# A nanobody against a cyclic nucleotide-binding domain

The surface covered by the nanobody joined the N-terminal helices of its target, a cyclic nucleotide-binding domain-containing protein, to a neighboring patch of strands, loops and later helices. CDR2 and the framework lay against the first region, while CDR3 reached into the second.

Target: MQSFFETVIHISPLSAESQEKLAAVMQYHEFEKGHILVKPGAVCNYLYFIEQGLSRTFYFKDDKDITDWISAENSFAVSIISFITRKPDRRGIELLEPSVLYSLHYNDLEKLCYEHHDIERLMRQLISMGMVQLQQKLDDLHFETAVNRYHTLLTTNPSFLQRVPLGMIASYLGITQETLSRIRAN

Starting nanobody: QVQLQESGGGLVQTGGSLRLSCKASGRTFSDYGMAWSRQAPGKQREFVASINKDGDSTYYSGSVKGRFTVSRDNAKETVYLQMNDLKPEDSAVYYCAARKYRGFFSDGPEIEYWGRGTQVTVSS

Co-folded model of the target and the binder:
């Protein structure tokens, strides 16, 4: 749990009481590579924090496997549309490595947010950060070259190239694997 | 790039107090969260305490909670660890670290810098 609290206090201040309340409802998990956290078409009931390991968010388009997001240590994995709307979504979440996670159930978070203003503020900040990151991803796809998106990935997430299959990296960048191979060779 | 230098370690008797300092050099210390870790001989490095970039939230390991206090002075680019009621099991090399967390959805490259450490020895 140390990684979770160290991460979240950088996002928004939490009192010692609120830290204890969150810890009391967090669930510990160890899962193997290939474990499906969220099946495509299911409702996502949990917010997952990755202490160790790696996940991807994916969906199928015209029978092609599309990697939408990649999340690693000290970040969150969630099917955000499903988690927020409480409805099924096309996205699934798969672990790409043996992983150690903490989960927070939607209902527990809602109760704590109602009771504790600092937890409510944390969730607002987390959702706001997520929205900014999604907007930046959209901007990168619209305005940046494939070469620049790859170089940004090398700067922001250098471990992905060793940890994630190249085809999933290419999908994440919005390009073909052949194109990515050519960019890397240069 | 951030360079970190710890100071204030030494020998102290059980029940005593020490105050560690960690001076940072480099751009934008105020953008970094700070942490203290320790490593006793033959043991793995363990987390002690952390403080966010603004200094208004902290987190402590169970073994030091209530005895240690982390604080920071961004104008002096320094983080502190006040250690009270010291015990022989607190003897270790204490390291400070600077971390910059990124993003809800990504591994957020933890830009992470470590100091060289300062020895704390608590005698019986």
């Amino acid at each position: 749990m140390q990684s979770f609290f160290e991460t979240v206090i950088h996002i928004s201040p939490l009192s010692a009481e609120s830290q204890e309340k969150l810890a009391a409802v967090m669930q510990y998990h160890e899962f193997e590579k290939g474990h499906i956290l969220v099946k495509p078409g299911a409702v996502c009931n949990y917010l997952y924090f990755i202490e160790q390991g790696l996940s991807r968010t994916f969906y199928f388009k015209d029978d092609k496997d599309i990697t939408d997001w990649i999340s690693a240590e000290n970040s969150f994995a969630v099917s955000i549309i499903s988690f927020i709307t409480r409805k099924p979504d096309r996205r699934g979440i798969e672990l790409l490595e043996p992983s150690v996670l903490y989960s927070l159930h939607y209902n527990d978070l809602e109760k704590l947010c109602y009771e504790h203003h600092d937890i409510e503020r944390l969730m607002r900040q987390l959702i706001s950060m997520g929205m900014v990151q999604l907007q930046q991803k959209l901007d990168d796809l619209h305005f940046e070259t494939a070469v620049n998106r790859y170089h940004t990935l090398l700067t922001t997430n250098p471990s992905f190239l060793q940890r994630v299959p190249l085809g999933m990296i290419a999908s994440y960048l919005g390009i073909t694997q052949e194109t990515l191979s050519r960019i890397r060779a240069n | 790039q951030v360079q970190l230098q710890e100071s204030g370690g030494g020998l102290v008797q059980t029940g005593g107090s020490l105050r560690l300092s960690c001076k940072a050099s480099g751009r934008t210390f105020s953008d970094y969260g700070m942490a203290w870790s320790r490593q006793a001989p033959g043991k793995q490095r363990e987390f002690v305490a952390s403080i966010n970039k603004d200094g208004d939230s902290t987190y402590y390991s169970g073994s030091v909670k209530g005895r240690f206090t982390v604080s920071r002075d961004n104008a002096k680019e320094t983080v502190y660890l006040q250690m009270n009621d010291l015990k022989p099991e607190d003897s270790a090399v204490y390291y400070c670290a600077a971390r910059k967390y990124r993003g809800f959805f990504s591994d957020g490259p933890e830009i992470e810098y470590w100091g060289r450490g300062t020895q704390v020895t608590v005698s019986s």

Numbering is sequential along each chain, not by an antibody scheme. All structures were modeled rather than measured, so every effect on binding is a prediction. Each step was compared with the parent, the best design up to that point.

## 1. I51M and N52Q

In CDR2, Ile51 grazed the target's His10, while Asn52 packed on Ile9 and hydrogen-bonded to its backbone. Mutating both was predicted to destabilize the complex severely. No reliable pose emerged, and the parent was kept. Glutamine's extra methylene may have displaced the bonding amide, although methionine could also have contributed.

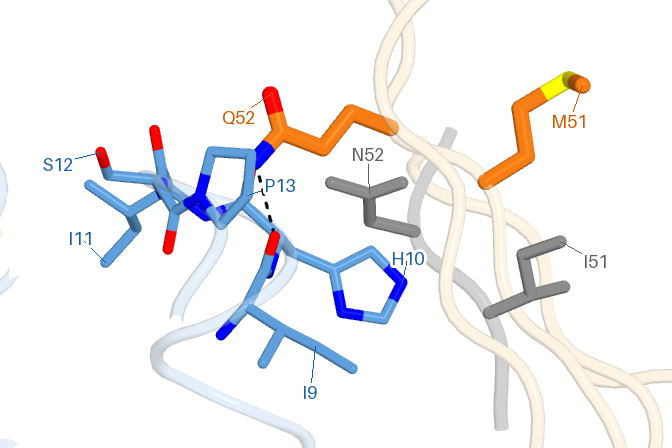
I51M and N52Q beside target Ile9, His10 and Pro13, with old side chains gray, new ones orange and target residues blue. In every panel, a dashed line is a polar contact in that particular model; the text follows the consensus of the predictions, so the two can differ.

## 2. S57D and R102L

Ser57 of CDR2 rested on target Ile9 and Pro13 and bonded to the Leu14 backbone; Arg102 of CDR3 touched Thr156. The pair was computed to be highly unfavorable and was discarded. The binding mode became uncertain, perhaps because a carboxylate suited the snug, largely nonpolar site of Ser57 poorly.

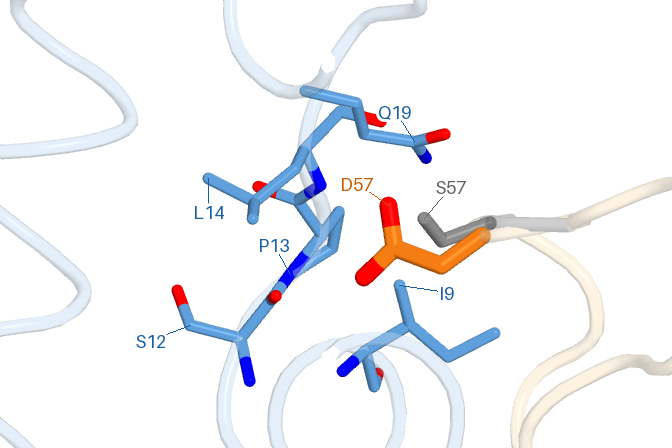
S57D near target Ile9, Pro13 and Leu14.

## 3. A35S and D107S

Ala35 of CDR1 brushed the target's Glu6. Asp107 of CDR3 packed on Ala72, Asn157 and Phe160 and hydrogen-bonded to Ser159. These mutations were predicted to be beneficial, and the variant became the parent.

Both serines made only light contacts, and the binder's Phe104 lost touch with target Leu47 and Val78, so the contacts did not explain the gain. Removing a negative charge near target Glu73 may have helped.

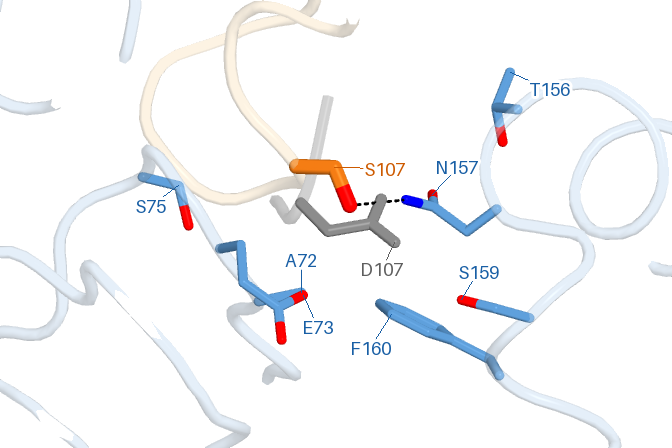
D107S among target Ala72, Glu73, Asn157, Ser159 and Phe160.

## 4. R99Y and F104L

Within CDR3, Arg99 formed a salt bridge with target Glu6, and Phe104 packed on Phe76, Leu126 and Gly130. Replacing them was computed to be strongly unfavorable, so the parent stood.

Tyr99 bonded to the target's His10 instead. Leu104 preserved the backbone bonds to Phe76 and Gln133 and packed on Ile11, Leu126 and Met129. Those contacts apparently could not offset losing the charge pair, the phenyl ring, or both.

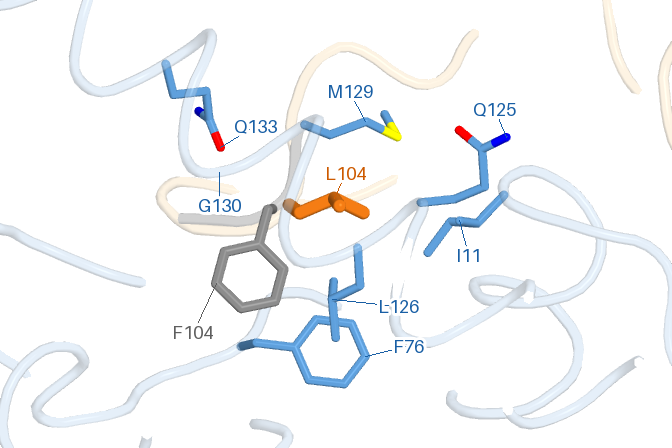
F104L amid target Ile11, Phe76, Leu126 and Met129.

## 5. T58V and Y59K

The backbone of CDR2's Thr58 bonded to target Gln19, and Tyr59 lay against Gln2 and Phe5. A large destabilization was predicted, and neither mutation was retained. The nanobody could not be placed with confidence. Since valine keeps the same backbone groups, exchanging an aromatic ring for a charge beside Phe5 seemed the likelier cause.

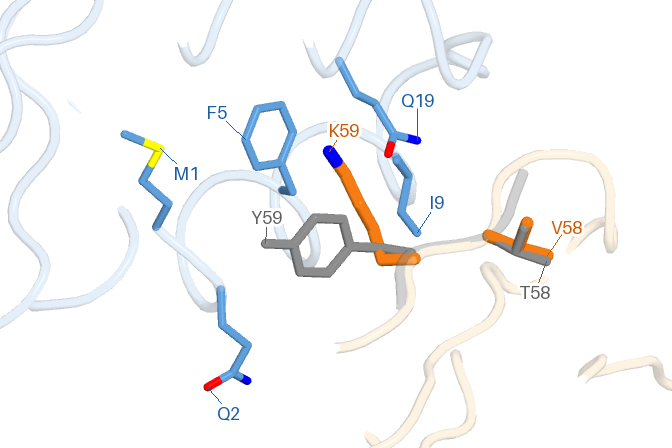
T58V and Y59K facing target Gln2, Phe5 and Gln19.

## 6. R102K and E110S

In the parent's CDR3, Arg102 hydrogen-bonded to the backbone of target Thr156, whereas Glu110 had no persistent partner. This combination was predicted to stabilize the complex and was carried forward.

Lys102 only skimmed Thr156, and Ser110 lightly met Asn74, while the binder's Ser106 gained a bond to the target's Ile70 backbone. Shedding another carboxylate near Glu73 was a plausible benefit, but the two mutations were not tested separately.

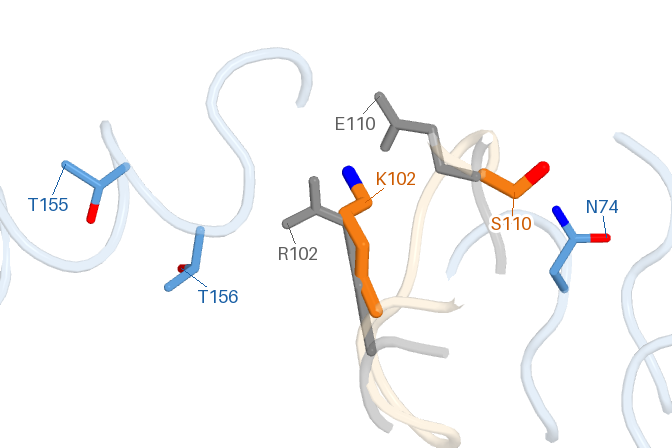
R102K and E110S near target Asn74, Thr155 and Thr156.

## 7. F104W and P109S

Phe104 now packed on target Thr7, His10, Ile11 and Met129, and Pro109, further along CDR3, on Glu73. The double mutation was predicted to be roughly neutral, leaving the parent in place.

Trp104 kept those contacts and added Leu126 and a backbone bond to Gln133; the Ser109 backbone bonded to Asn74. The site evidently had room for a larger ring, though the extra contacts brought no net gain.

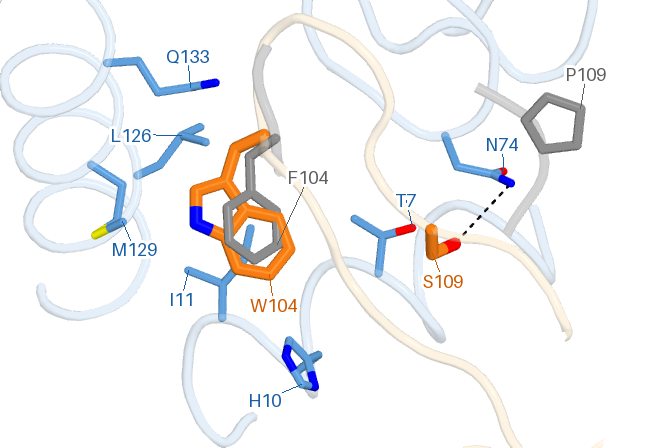
F104W and P109S with target Thr7, His10, Ile11, Asn74 and Met129.

## 8. R99T and F105I

Arg99 paired with target Glu6. Phe105 of CDR3 packed on Trp69, Phe76, Leu126, Gly130 and Gln133, and its backbone bonded to Trp69, Ser71 and Gln133. The mutations were computed to be unfavorable and were dropped.

Thr99 had no steady partner, Ile105 merely grazed Gln133, and the binder's Phe104 lost its backbone bond to Phe76. Both the broken salt bridge and the vacated hydrophobic site probably mattered.

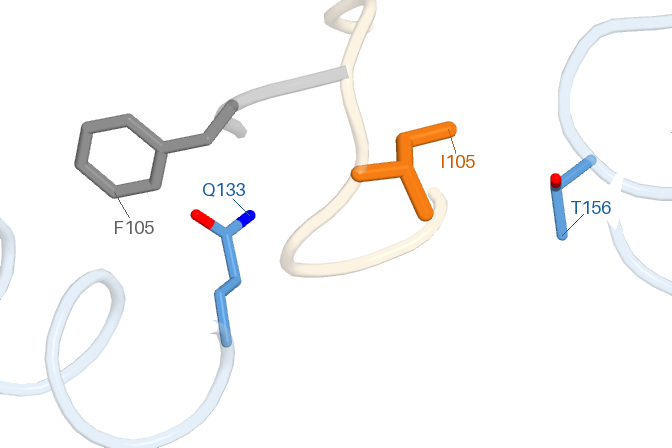
F105I with target Gln133 and Thr156.

## 9. S57Y and Y101F

Ser57 nestled against target Ile9, Pro13 and Leu14, while Tyr101 of CDR3 covered Glu6, Thr7 and His10. The change was predicted to be highly deleterious and was not adopted. With no dependable pose, the cause remained open, but a bulky ring at position 57 seemed more disruptive than a missing hydroxyl at 101.

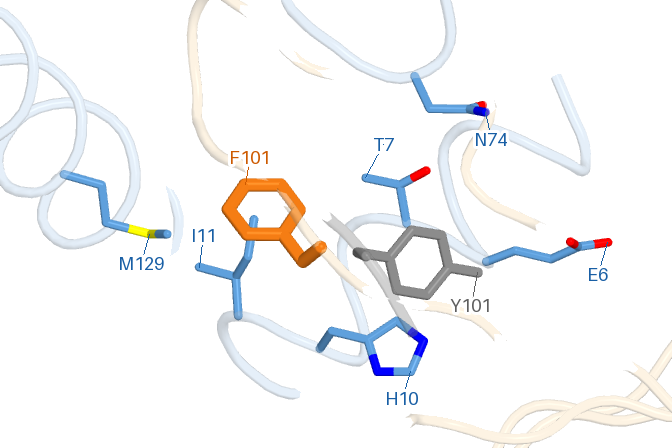
Y101F beside target Glu6, Thr7 and His10.

## 10. Y59W and F105L

Tyr59 contacted the target's Gln2 and Phe5, and Phe105 occupied the site around Trp69 and Phe76. Although chemically conservative, the mutations were predicted to destabilize the complex greatly, and the parent remained.

Trp59 kept Phe5 but traded Gln2 for Gln19. Leu105 packed on Trp69, Ile80, Gly130 and Leu134, losing Phe76, Leu126 and the bond to Ser71. Shape, beyond hydrophobicity, appeared to count at one or both positions.

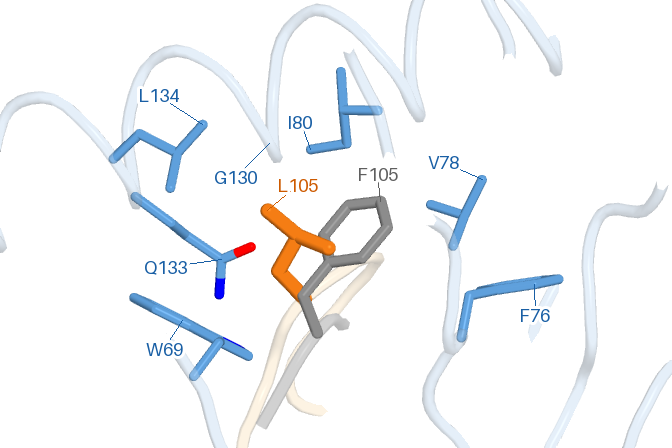
F105L among target Trp69, Phe76, Ile80, Gly130 and Leu134.

## 11. Y101R and G108P

In CDR3, Tyr101 lay along target Glu6, Thr7 and His10, and Gly108 made a backbone-to-backbone hydrogen bond with Glu73. Computed to be very unfavorable, this pair was set aside.

Arg101 retained only His10, and Pro108 had no stable contact. The binder's Asn52 also lost its bond to Ile9. Proline lacks an amide hydrogen and restricts the backbone, which may have compounded the loss of tyrosine packing.

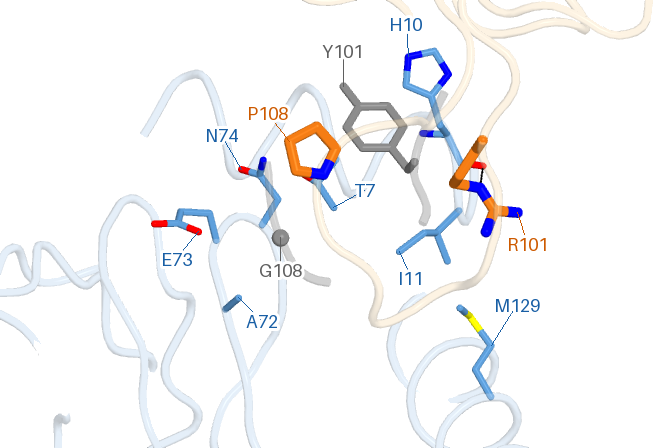
Y101R and G108P near target Thr7, His10 and Glu73.

## 12. S57P and F104L

Ser57 bonded to the target's Leu14 backbone, and Phe104 sat between Ile11 and Met129. The prediction was a severe destabilization, and the parent was unchanged. No convincing pose was found. Leu104 had still allowed one in step 4, which cast suspicion on proline, a rigid residue without serine's hydroxyl.

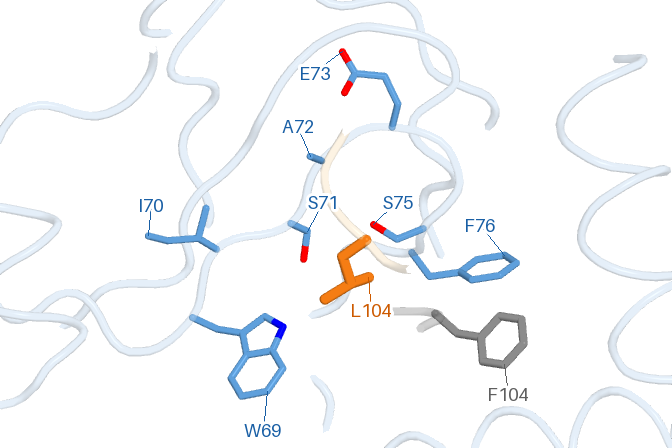
F104L with target Trp69, Ser71 and Phe76.

## 13. F105N and S107L

Phe105 was embedded among the target's Trp69, Phe76 and Leu126, whereas Ser107 lightly touched Ala72 through Ser75, Asn157 and Phe160. These mutations were predicted to be deleterious and were not kept.

The pose shifted. Asn105 barely reached Gln133, Leu107 packed on Ser75, Phe76 and Met129, and the binder's Phe104 and Ser106 lost their bonds to the target backbone. A small polar amide was probably a poor substitute for the ring.

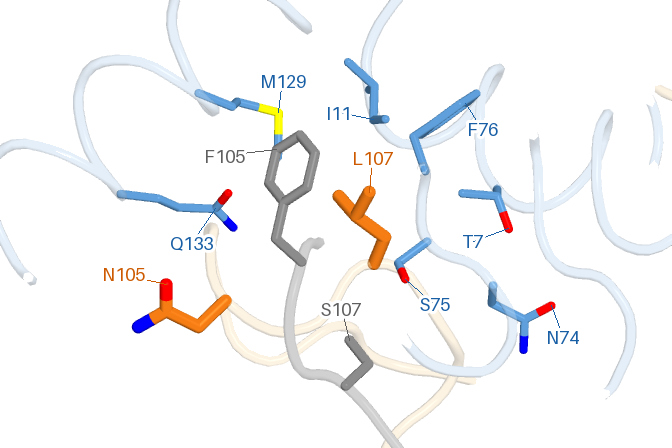
F105N and S107L with target Ser75, Phe76, Met129 and Gln133.

## 14. N52V and K53L

In CDR2, Asn52 hydrogen-bonded to the backbone of target Ile9, and Lys53 leaned on His10. The pair proved strongly unfavorable in the computation and was abandoned. The pose was unresolved, as in step 1. Valine cannot form a side-chain hydrogen bond, again suggesting a need for asparagine's precisely placed amide.

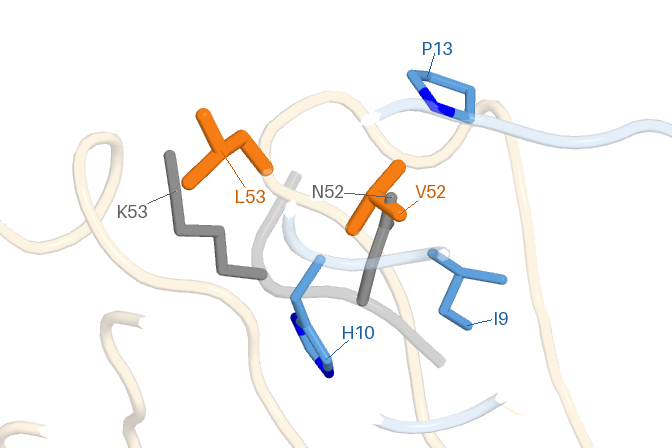
N52V and K53L beside target Ile9, His10 and Pro13.

## 15. G33V and K53P

Gly33 of CDR1 had no lasting contact, and Lys53 packed on target His10. Together the mutations were predicted to stabilize the complex, and both were retained.

Val33 packed on Glu6 and His10, while Pro53 maintained the His10 contact. In CDR3, Ser106 exchanged its bond to target Ile70 for one to Ala72, and Gly108 gained one to Asn74. Valine plausibly filled a gap against the helix, and proline may have stiffened CDR2.

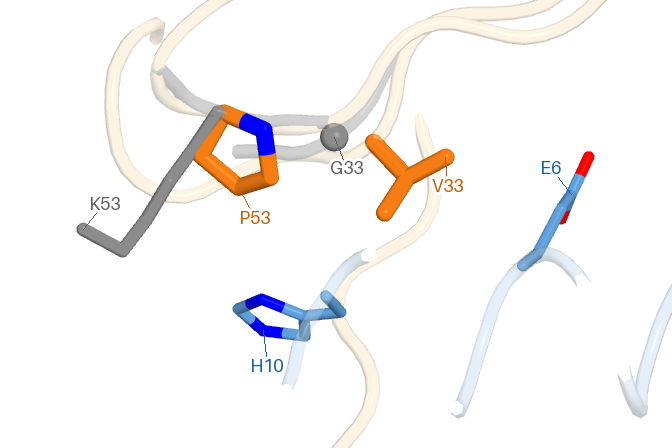
G33V and K53P against target Glu6 and His10.

## What the surface favored

The best design combined G33V, A35S, K53P, R102K, D107S and E110S. It was computed to be far more favorable than the start, with a confidently modeled interface.

Final nanobody: QVQLQESGGGLVQTGGSLRLSCKASGRTFSDYVMSWSRQAPGKQREFVASINPDGDSTYYSGSVKGRFTVSRDNAKETVYLQMNDLKPEDSAVYYCAARKYKGFFSSGPSIEYWGRGTQVTVSS

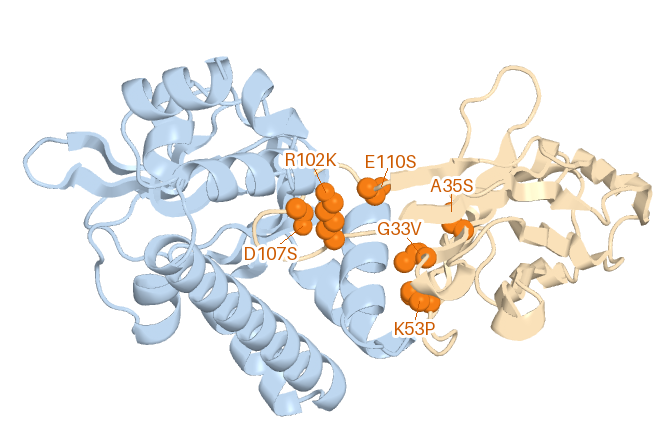
The final complex, with the target pale blue, the nanobody pale orange and side chains that differ from the start as orange spheres.

Because mutations came in pairs, individual preferences remained inferences. Along the target's N-terminal helices, the predictions favored short polar residues, Asn52 and Ser57, bonding to the backbone of Ile9 and Leu14. They also favored Tyr59 on Phe5, compact nonpolar Val33 and Pro53 on His10, and Arg99 and Tyr101 at Glu6. Framework Lys65, never varied, paired with target Glu20.

At the second patch, the models favored Phe105 against target Trp69, Phe76 and Leu126, and an aromatic residue at 104 against Met129. Small residues at binder positions 106 to 108 suited hydrogen bonding to the Ala72–Asn74 backbone, with serine preferred to acids at 107 and 110.

The changes to avoid, by these predictions, were replacing Asn52 or Tyr59, placing charge, bulk or proline at 57, breaking the Arg99 salt bridge, putting proline at 108, and removing the aromatic rings at 101, 104 or 105.